# Side-chain replacements in an antibody Fv against an Fe-S cluster protector protein

The target is an Fe-S cluster protector protein from a Chloroflexota bacterium.

Target sequence: MTETHDVACSRCGRTAAGIAEPPVAGDVGQLVYDHVCRECWSEWFEQSVNVINHHGLNPALREHRLQLYEIMKEFLNIPGRTPSQ

Starting Fv, with heavy (H:) and light (L:) chains each numbered sequentially: VH: EVQLVESGGGLVQPGGSLRLSCVASGLSLSTYPASWVRQAPGKGLEWVSAIFVSGRRIYYSDSVKGRFTISRDSSMNTLYLQMDSLRVEDTAVYFCARDDDESYEEFPIPLVTFFYWGQGTLVTVSS VL: QSVVTQPPSVSAAPGQKVTISCSGGSFSDGSVDVSWYQQLPGTAPKLLIYDNKKRASGIPDRFSGSKSGTSATLDITGLQTGDEADYYCGTSDLSRNRHVFGGGTKLTVL

Structure prediction before any mutation:
Amino acid sequence: MTETHDVACSRCGRTAAGIAEPPVAGDVGQLVYDHVCRECWSEWFEQSVNVINHHGLNPALREHRLQLYEIMKEFLNIPGRTPSQ
Amino acid sequence: EVQLVESGGGLVQPGGSLRLSCVASGLSLSTYPASWVRQAPGKGLEWVSAIFVSGRRIYYSDSVKGRFTISRDSSMNTLYLQMDSLRVEDTAVYFCARDDDESYEEFPIPLVTFFYWGQGTLVTVSS
Amino acid sequence: QSVVTQPPSVSAAPGQKVTISCSGGSFSDGSVDVSWYQQLPGTAPKLLIYDNKKRASGIPDRFSGSKSGTSATLDITGLQTGDEADYYCGTSDLSRNRHVFGGGTKLTVL
């Protein structure tokens, strides 16, 4: 059984199928689940290897994962945290 | 108020089975990694198992692999540990614990930190 | 068996400082982070330090963590009798896809 949902994709602008499960725990993963289509997620995933190598990131380290997620949100055009009022 | 409450412990003979439950209130057990950690009487902490957000990423310590099964029911906000083929060395207090880290689900290593803990349930395996 | 080593016990007088070491495992080359837990007698563990040096919510700054070379340390200053507890470090073991704790250190405040 597939559990699918459509998203208005933040990156490509199309209404398309979202990813089956959040790819990151917590709020960051929920943002991707709610806003990113499968195709754009796949593009990010492929590019993430280059991002990790270029920035010298180690995904086993939490601070490096936070940096990776900021780059991911920019790539996918996901809204960041609510800006300060 | 955040609470993790374990239950299902008790006295069982070697070779027997028990199922432990951990019910959460004030936090979700399905949106962050969740673990079982045990402590034999007078001994240190031992990580037992973890389940990650996707449920496809499940890890066991070598000491329990093949005998214990971790699972989760999101609708009941409950974490389970099915313990089969119990041995005397499985005697311990079993704690439910939950992470608060935004783990990357495509990373293959169980990166966990135990931000929330229950009070534990005692399992005694004795003939 | 644990690949992560802690001294079995440390002690000091109230008001003094102790250092608890944690050595071995995958964190020795900087590839993973270390966490620290306090377990007061008869209670569940509580997180003190994560990401090597970050204090968990509500933890006073007299508890501090660091990692250097092949070891991690937990420093406790201004010791209080309420700090008597067992202390554990925890880390991921990249070679065996598991989480491991150190053997624990019993702190006595004399």

All structures and effects on binding described here are computed predictions, not laboratory measurements.

## 1. H:p.Val53Phe and H:p.Glu105Tyr

The baseline, meaning the best design so far, is initially the starting Fv. Its H:Val53, in CDR-H2, rests on target Ala25, while H:Glu105, in CDR-H3, lies against target Pro23 and shares a backbone hydrogen bond with it. Carrying H:p.Val53Phe and H:p.Glu105Tyr, the binder is predicted to bind worse than the baseline. No reliable pose emerges. The rings may crowd this target loop, but neither can be blamed individually.

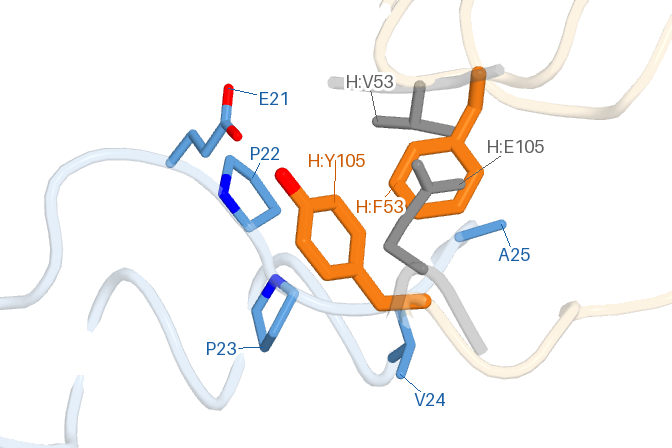
H:p.Val53Phe and H:p.Glu105Tyr beside target Glu21 to Ala25, with old side chains gray, new ones orange and target residues blue. In every panel, a dashed line is a polar contact in that particular model; the text follows the consensus of the predictions, so the two can differ.

## 2. H:p.Tyr32Met

H:Tyr32, in CDR-H1, lies against target Gly26. It seems that H:p.Tyr32Met is unfavorable to predicted binding. Methionine touches both Gly26 and Ala25, so lost contact is not the explanation. A flat, rigid ring may cover the exposed backbone of a glycine better than a flexible chain does.

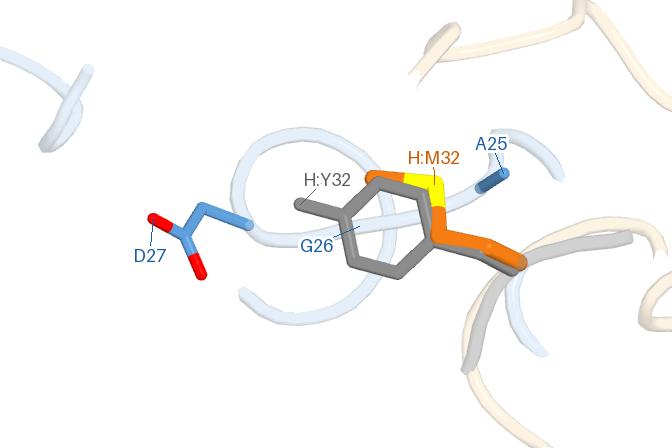
H:p.Tyr32Met with target Ala25, Gly26 and Asp27.

## 3. H:p.Thr31Gly and H:p.Glu102Asp

H:Thr31, in CDR-H1, forms a backbone hydrogen bond with target Gly26. H:Glu102, in CDR-H3, contacts target Ala25 and Val28, and its backbone bonds to Tyr69. The variant with H:p.Thr31Gly and H:p.Glu102Asp is predicted to bind worse. Glycine keeps the Gly26 bond. Aspartate touches Tyr69 and bonds through its backbone to Arg65, but leaves Ala25 and Val28. Either its shorter reach or the flexibility of glycine could be responsible.

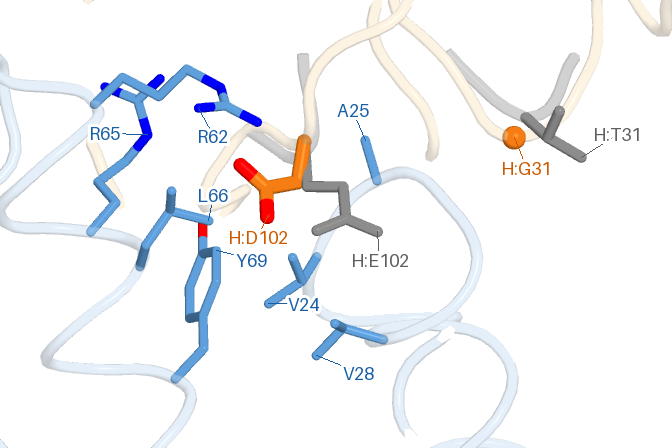
H:p.Thr31Gly and H:p.Glu102Asp, with target residues including Ala25, Val28, Arg65 and Tyr69.

## 4. L:p.Ser31Asn

L:Ser31, in CDR-L1, hydrogen-bonds through its backbone to target Asn58. With L:p.Ser31Asn, the binder is expected to bind like the baseline, which is retained. The bond persists, plausibly because it does not involve the replaced side chain. A new contact between L:Asp33 and target Leu61 brings no evident benefit.

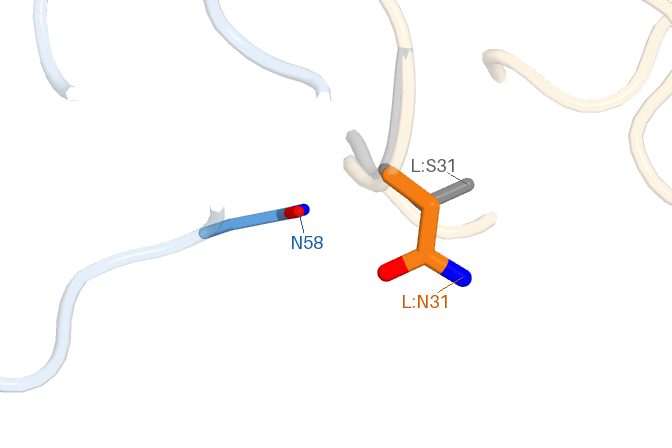
L:p.Ser31Asn with target Asn58.

## 5. H:p.Ser103Ile

H:Ser103, in CDR-H3, pairs backbone to backbone with target Ala25. The replacement H:p.Ser103Ile appears inconsequential for predicted binding and is not kept. The pairing survives, suggesting that the serine hydroxyl is dispensable. Neighboring H:Glu102 gains hydrogen bonds to the backbone of target Asp27 and Val28, perhaps offset by approaching the negative charge of Asp27.

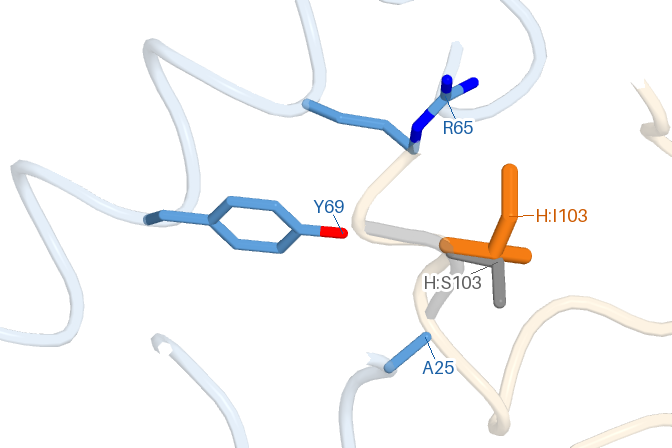
H:p.Ser103Ile with target Ala25, Arg65 and Tyr69.

## 6. H:p.Thr31Tyr

H:Thr31 holds target Gly26 by a hydrogen bond between main chains. The H:p.Thr31Tyr variant is predicted to bind the target worse. It cannot be placed with confidence, so the cause is uncertain. Since the glycine-containing variant also falls short, threonine may offer a useful compromise between bulk and flexibility.

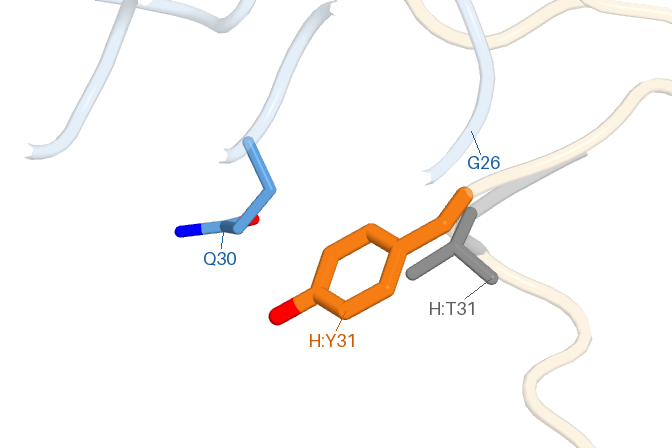
H:p.Thr31Tyr with target Gly26 and Gln30.

## 7. H:p.Val53Trp

H:Val53 makes a small nonpolar contact with target Ala25. Carrying H:p.Val53Trp, the binder is predicted to bind worse than the baseline. Yet tryptophan covers Val24 as well as Ala25 and hydrogen-bonds to the Pro22 backbone, while L:Asp33 gains contact with target Leu61. H:Glu102 also approaches the like charge of target Asp27. The contacts give no clear explanation, although a large ring may fit this loop only with strain.

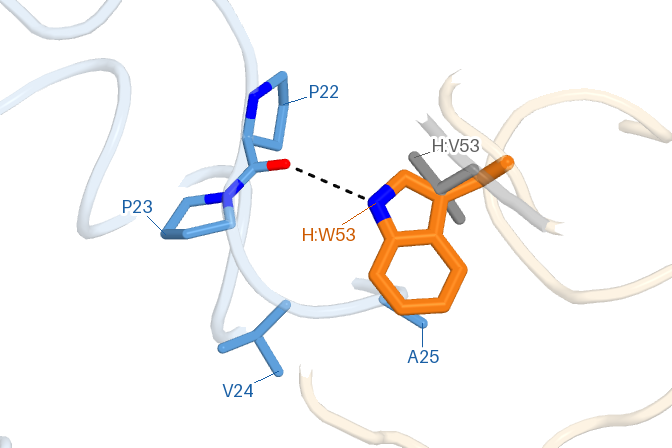
H:p.Val53Trp with target Pro22, Pro23, Val24 and Ala25.

## 8. L:p.Asp51His

L:Asp51, in CDR-L2, lies against target Arg62 and forms a salt bridge with it. It seems that L:p.Asp51His is strongly unfavorable to predicted binding, and no dependable pose results. Histidine is larger and lacks the negative charge, so it probably makes a poor neighbor for the arginine.

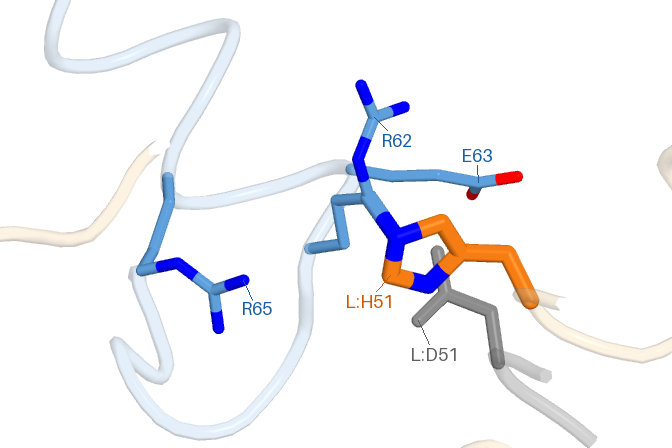
L:p.Asp51His with target Arg62, Glu63 and Arg65.

## 9. H:p.Tyr32Leu

The ring of H:Tyr32 covers target Gly26. The H:p.Tyr32Leu variant is predicted to bind far worse, and its position on the target is unresolved. Leucine is nonpolar but branched. Together with the methionine result, this suggests that hydrophobicity alone cannot substitute for the shape or hydroxyl of tyrosine.

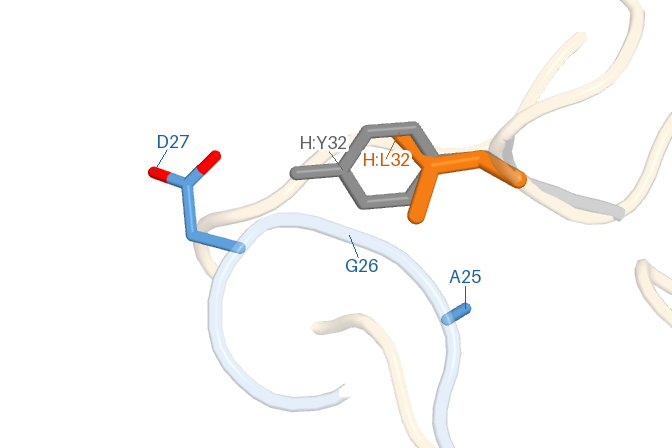
H:p.Tyr32Leu laid onto the earlier design's pose, with target Ala25, Gly26 and Asp27.

## 10. H:p.Val53Ile and L:p.Asp33Glu

H:Val53 touches target Ala25, and L:Asp33, in CDR-L1, hydrogen-bonds to the backbone of target Arg62. Carrying H:p.Val53Ile and L:p.Asp33Glu, the binder is predicted to bind better and becomes the baseline.

Isoleucine reaches Pro22 and Val24 in addition to Ala25. Glutamate preserves the hydrogen bond and also lies against Leu61 and Arg62. Each replacement adds one carbon without changing chemical character, which plausibly fills space without crowding. Their separate contributions are unknown.

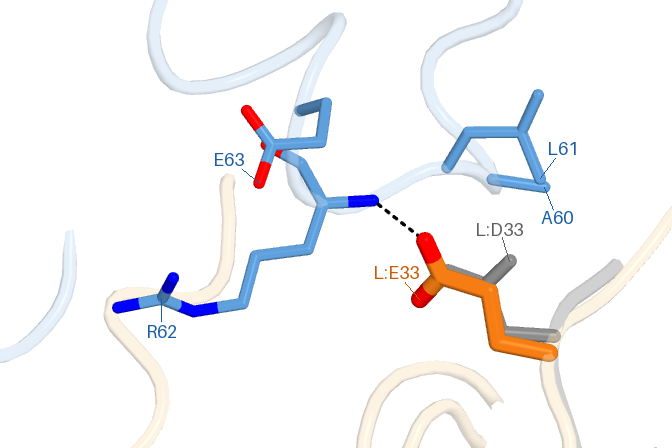
L:p.Asp33Glu with target Ala60, Leu61, Arg62 and Glu63.

## 11. L:p.Gly30Arg

L:Gly30, in CDR-L1, only grazes target Leu61. Placed in the new baseline, L:p.Gly30Arg appears unfavorable to predicted binding. Arginine makes no closer contact, while H:Ile53 loses its packing against target Pro22 and L:Glu33 its packing against Arg62. Glycine may permit a loop conformation that helps seat the Fv.

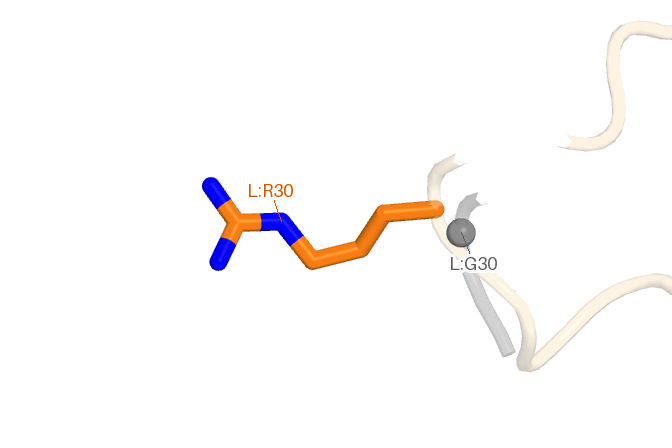
L:p.Gly30Arg, with no target residue close enough to be drawn.

## 12. H:p.Tyr32Thr

In the present baseline, H:Tyr32 contacts both Ala25 and Gly26 of the target. The H:p.Tyr32Thr variant is predicted to bind far worse and yields no trustworthy pose. Threonine has a hydroxyl but neither the reach nor the flat face of tyrosine, which again points to the ring.

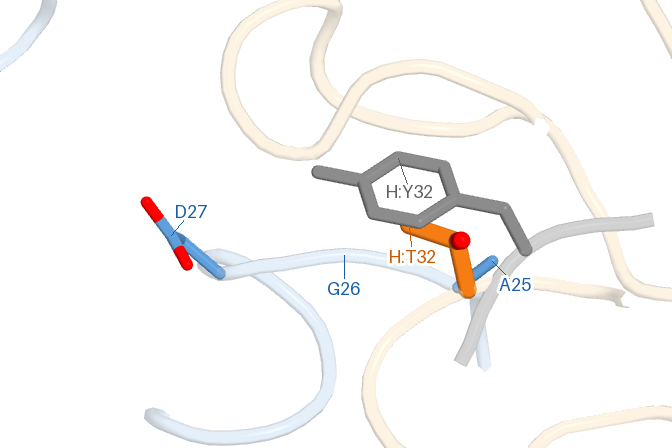
H:p.Tyr32Thr with target Ala25, Gly26 and Asp27.

## 13. H:p.Ser103Arg

H:Ser103 engages target Ala25 through its main chain. With H:p.Ser103Arg, the binder is predicted to bind better than the baseline, and the replacement is carried forward.

The Ala25 bond remains, and H:Glu102 gains a hydrogen bond to the backbone of target Asp27. However, the new arginine sits near the like charge of target Arg65, and L:Asp51 loses its salt bridge with Arg62. Isoleucine here produces the Asp27 bond too, without benefit, so the contacts do not explain the gain. Arginine might stabilize the acidic CDR-H3 loop itself.

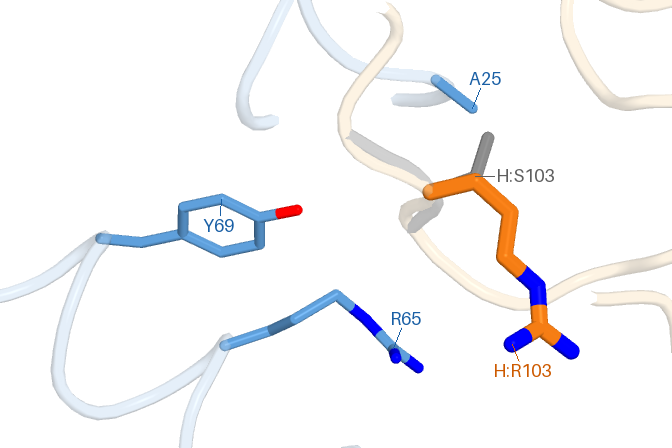
H:p.Ser103Arg with target Ala25, Arg65 and Tyr69.

## 14. L:p.Asp51Lys

L:Asp51 now rests against target Arg62 and lies near the like charge of Glu63. The replacement L:p.Asp51Lys appears strongly unfavorable to predicted binding, leaving no credible pose. Although lysine could complement Glu63, it brings length and positive charge toward Arg62. As with histidine, the inference is that a small acid suits this site, even without a formal salt bridge.

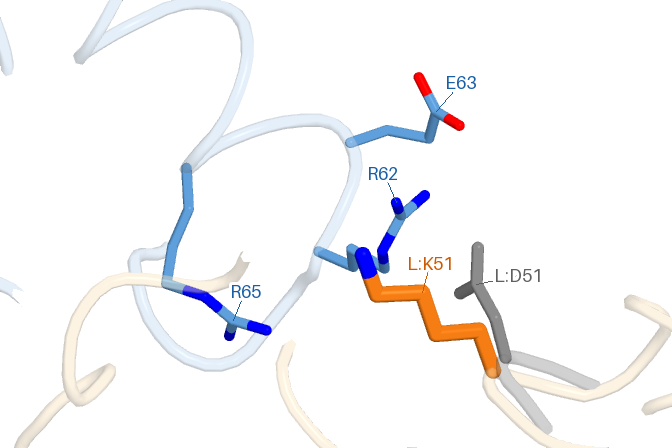
L:p.Asp51Lys laid onto the earlier design's pose, with target Arg62, Glu63 and Arg65.

## 15. H:p.Pro110Leu

H:Pro110, in CDR-H3, has no persistent contact with the target. The H:p.Pro110Leu variant is predicted to bind better and becomes the baseline. Leucine has no persistent contact either, so the effect is presumably indirect. Releasing the backbone constraint of proline may help the neighboring residues settle against target Ala60.

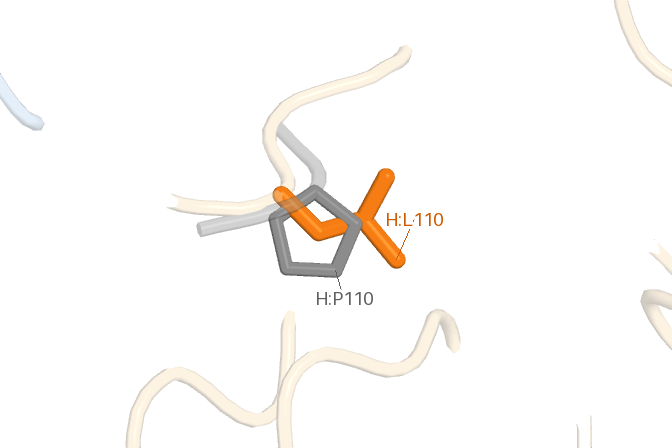
H:p.Pro110Leu, with no target residue close enough to be drawn.

## 16. H:p.Tyr32Ile and L:p.Gly30Trp

H:Tyr32 lies over target Ala25 and Gly26, whereas L:Gly30 now makes no lasting contact. Carrying H:p.Tyr32Ile and L:p.Gly30Trp, the binder is predicted to bind far worse than the baseline, with no well-defined pose. Other replacements at each position are unfavorable on their own, so losing the ring, losing the glycine, or both may be responsible.

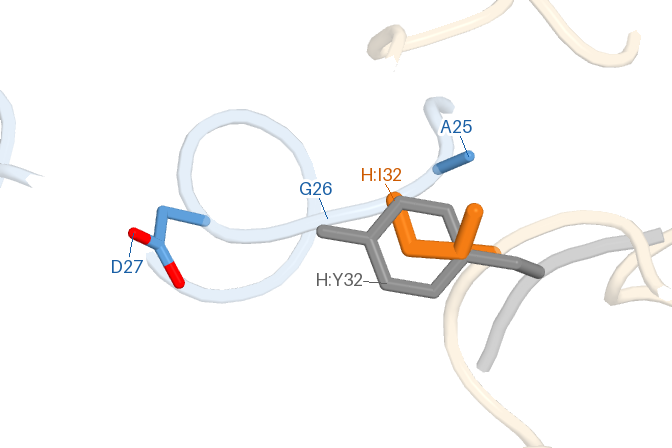
H:p.Tyr32Ile with target Ala25, Gly26 and Asp27.

## 17. L:p.Leu94Ile

L:Leu94, in CDR-L3, does not consistently touch the target. It seems that L:p.Leu94Ile is inconsequential for predicted binding, and the baseline stands. Isoleucine just brushes target Ala60. Exchanging similar nonpolar side chains at the rim probably buries too little surface to matter.

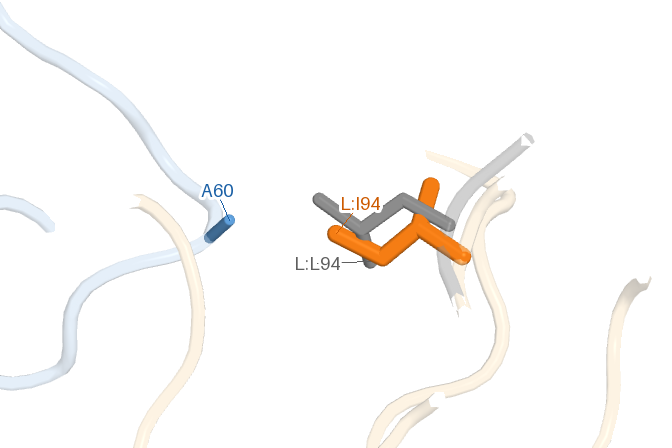
L:p.Leu94Ile with target Ala60.

## 18. H:p.Arg56Tyr and H:p.Glu106Arg

H:Arg56, in CDR-H2, forms a salt bridge with target Glu21, and H:Glu106, in CDR-H3, lies against target Phe45. The variant with H:p.Arg56Tyr and H:p.Glu106Arg is predicted to bind about the same and is not adopted. Tyrosine makes no stable target contact, while the new arginine touches Pro23 as well as Phe45. The added packing may compensate for the lost salt bridge, or both changes may matter little.

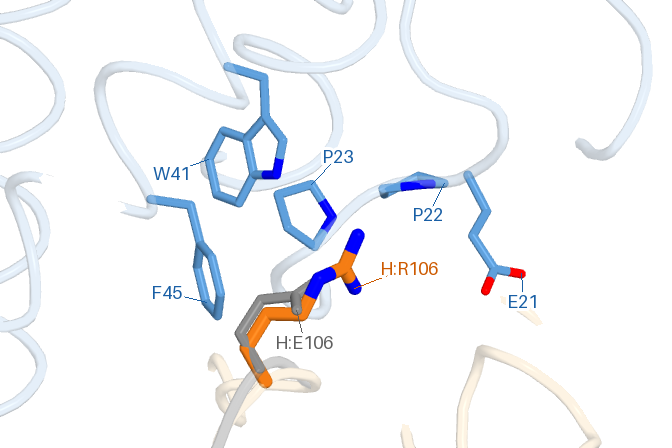
H:p.Glu106Arg with target Glu21, Pro22, Pro23, Trp41 and Phe45.

## The final design and what the target favors

The best design is variant 15, which combines H:p.Val53Ile, L:p.Asp33Glu, H:p.Ser103Arg and H:p.Pro110Leu. It is predicted to bind far better than the starting Fv, with a confidently modelled interface.

Final sequence: VH: EVQLVESGGGLVQPGGSLRLSCVASGLSLSTYPASWVRQAPGKGLEWVSAIFISGRRIYYSDSVKGRFTISRDSSMNTLYLQMDSLRVEDTAVYFCARDDDERYEEFPILLVTFFYWGQGTLVTVSS VL: QSVVTQPPSVSAAPGQKVTISCSGGSFSDGSVEVSWYQQLPGTAPKLLIYDNKKRASGIPDRFSGSKSGTSATLDITGLQTGDEADYYCGTSDLSRNRHVFGGGTKLTVL

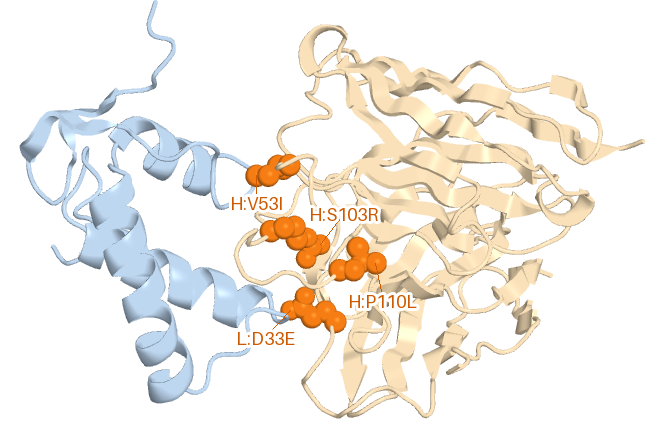
The final complex, with the target pale blue, the binder pale orange and side chains that differ from the start as orange spheres.

The predictions favor a binder that follows the target loop from Glu21 to Gly26 closely. H:Glu105, H:Arg103 and H:Thr31 pair backbone to backbone with Pro23, Ala25 and Gly26, respectively. This loop appears to want the aromatic ring of H:Tyr32 over Ala25 and Gly26, and a medium-sized aliphatic residue such as H:Ile53 against Pro22 and Ala25. H:Glu102 reaches the backbone of Asp27 and Val28. H:Arg56 pairs with Glu21, although that bridge may be replaceable.

CDR-H3 also supplies nonpolar contact, with H:Tyr104 against target Val24, Leu68 and Tyr69, H:Phe107 against Pro59, and H:Ile109 and H:Leu111 against Ala60. These positions are untested by replacement. Around the target's helical arginines, the modelled interface uses acids: H:Asp101 bridges to Arg65, L:Glu33 bonds to the Arg62 backbone, and L:Asp51 lies against Arg62. The predictions also prefer arginine at H:103 and leucine at H:110, for reasons the contacts leave open.

They disfavor nonaromatic replacements of H:Tyr32, large rings at H:31 and H:53, histidine or lysine at L:51, and bulky residues in place of L:Gly30. Added contacts alone do not reliably improve predicted binding.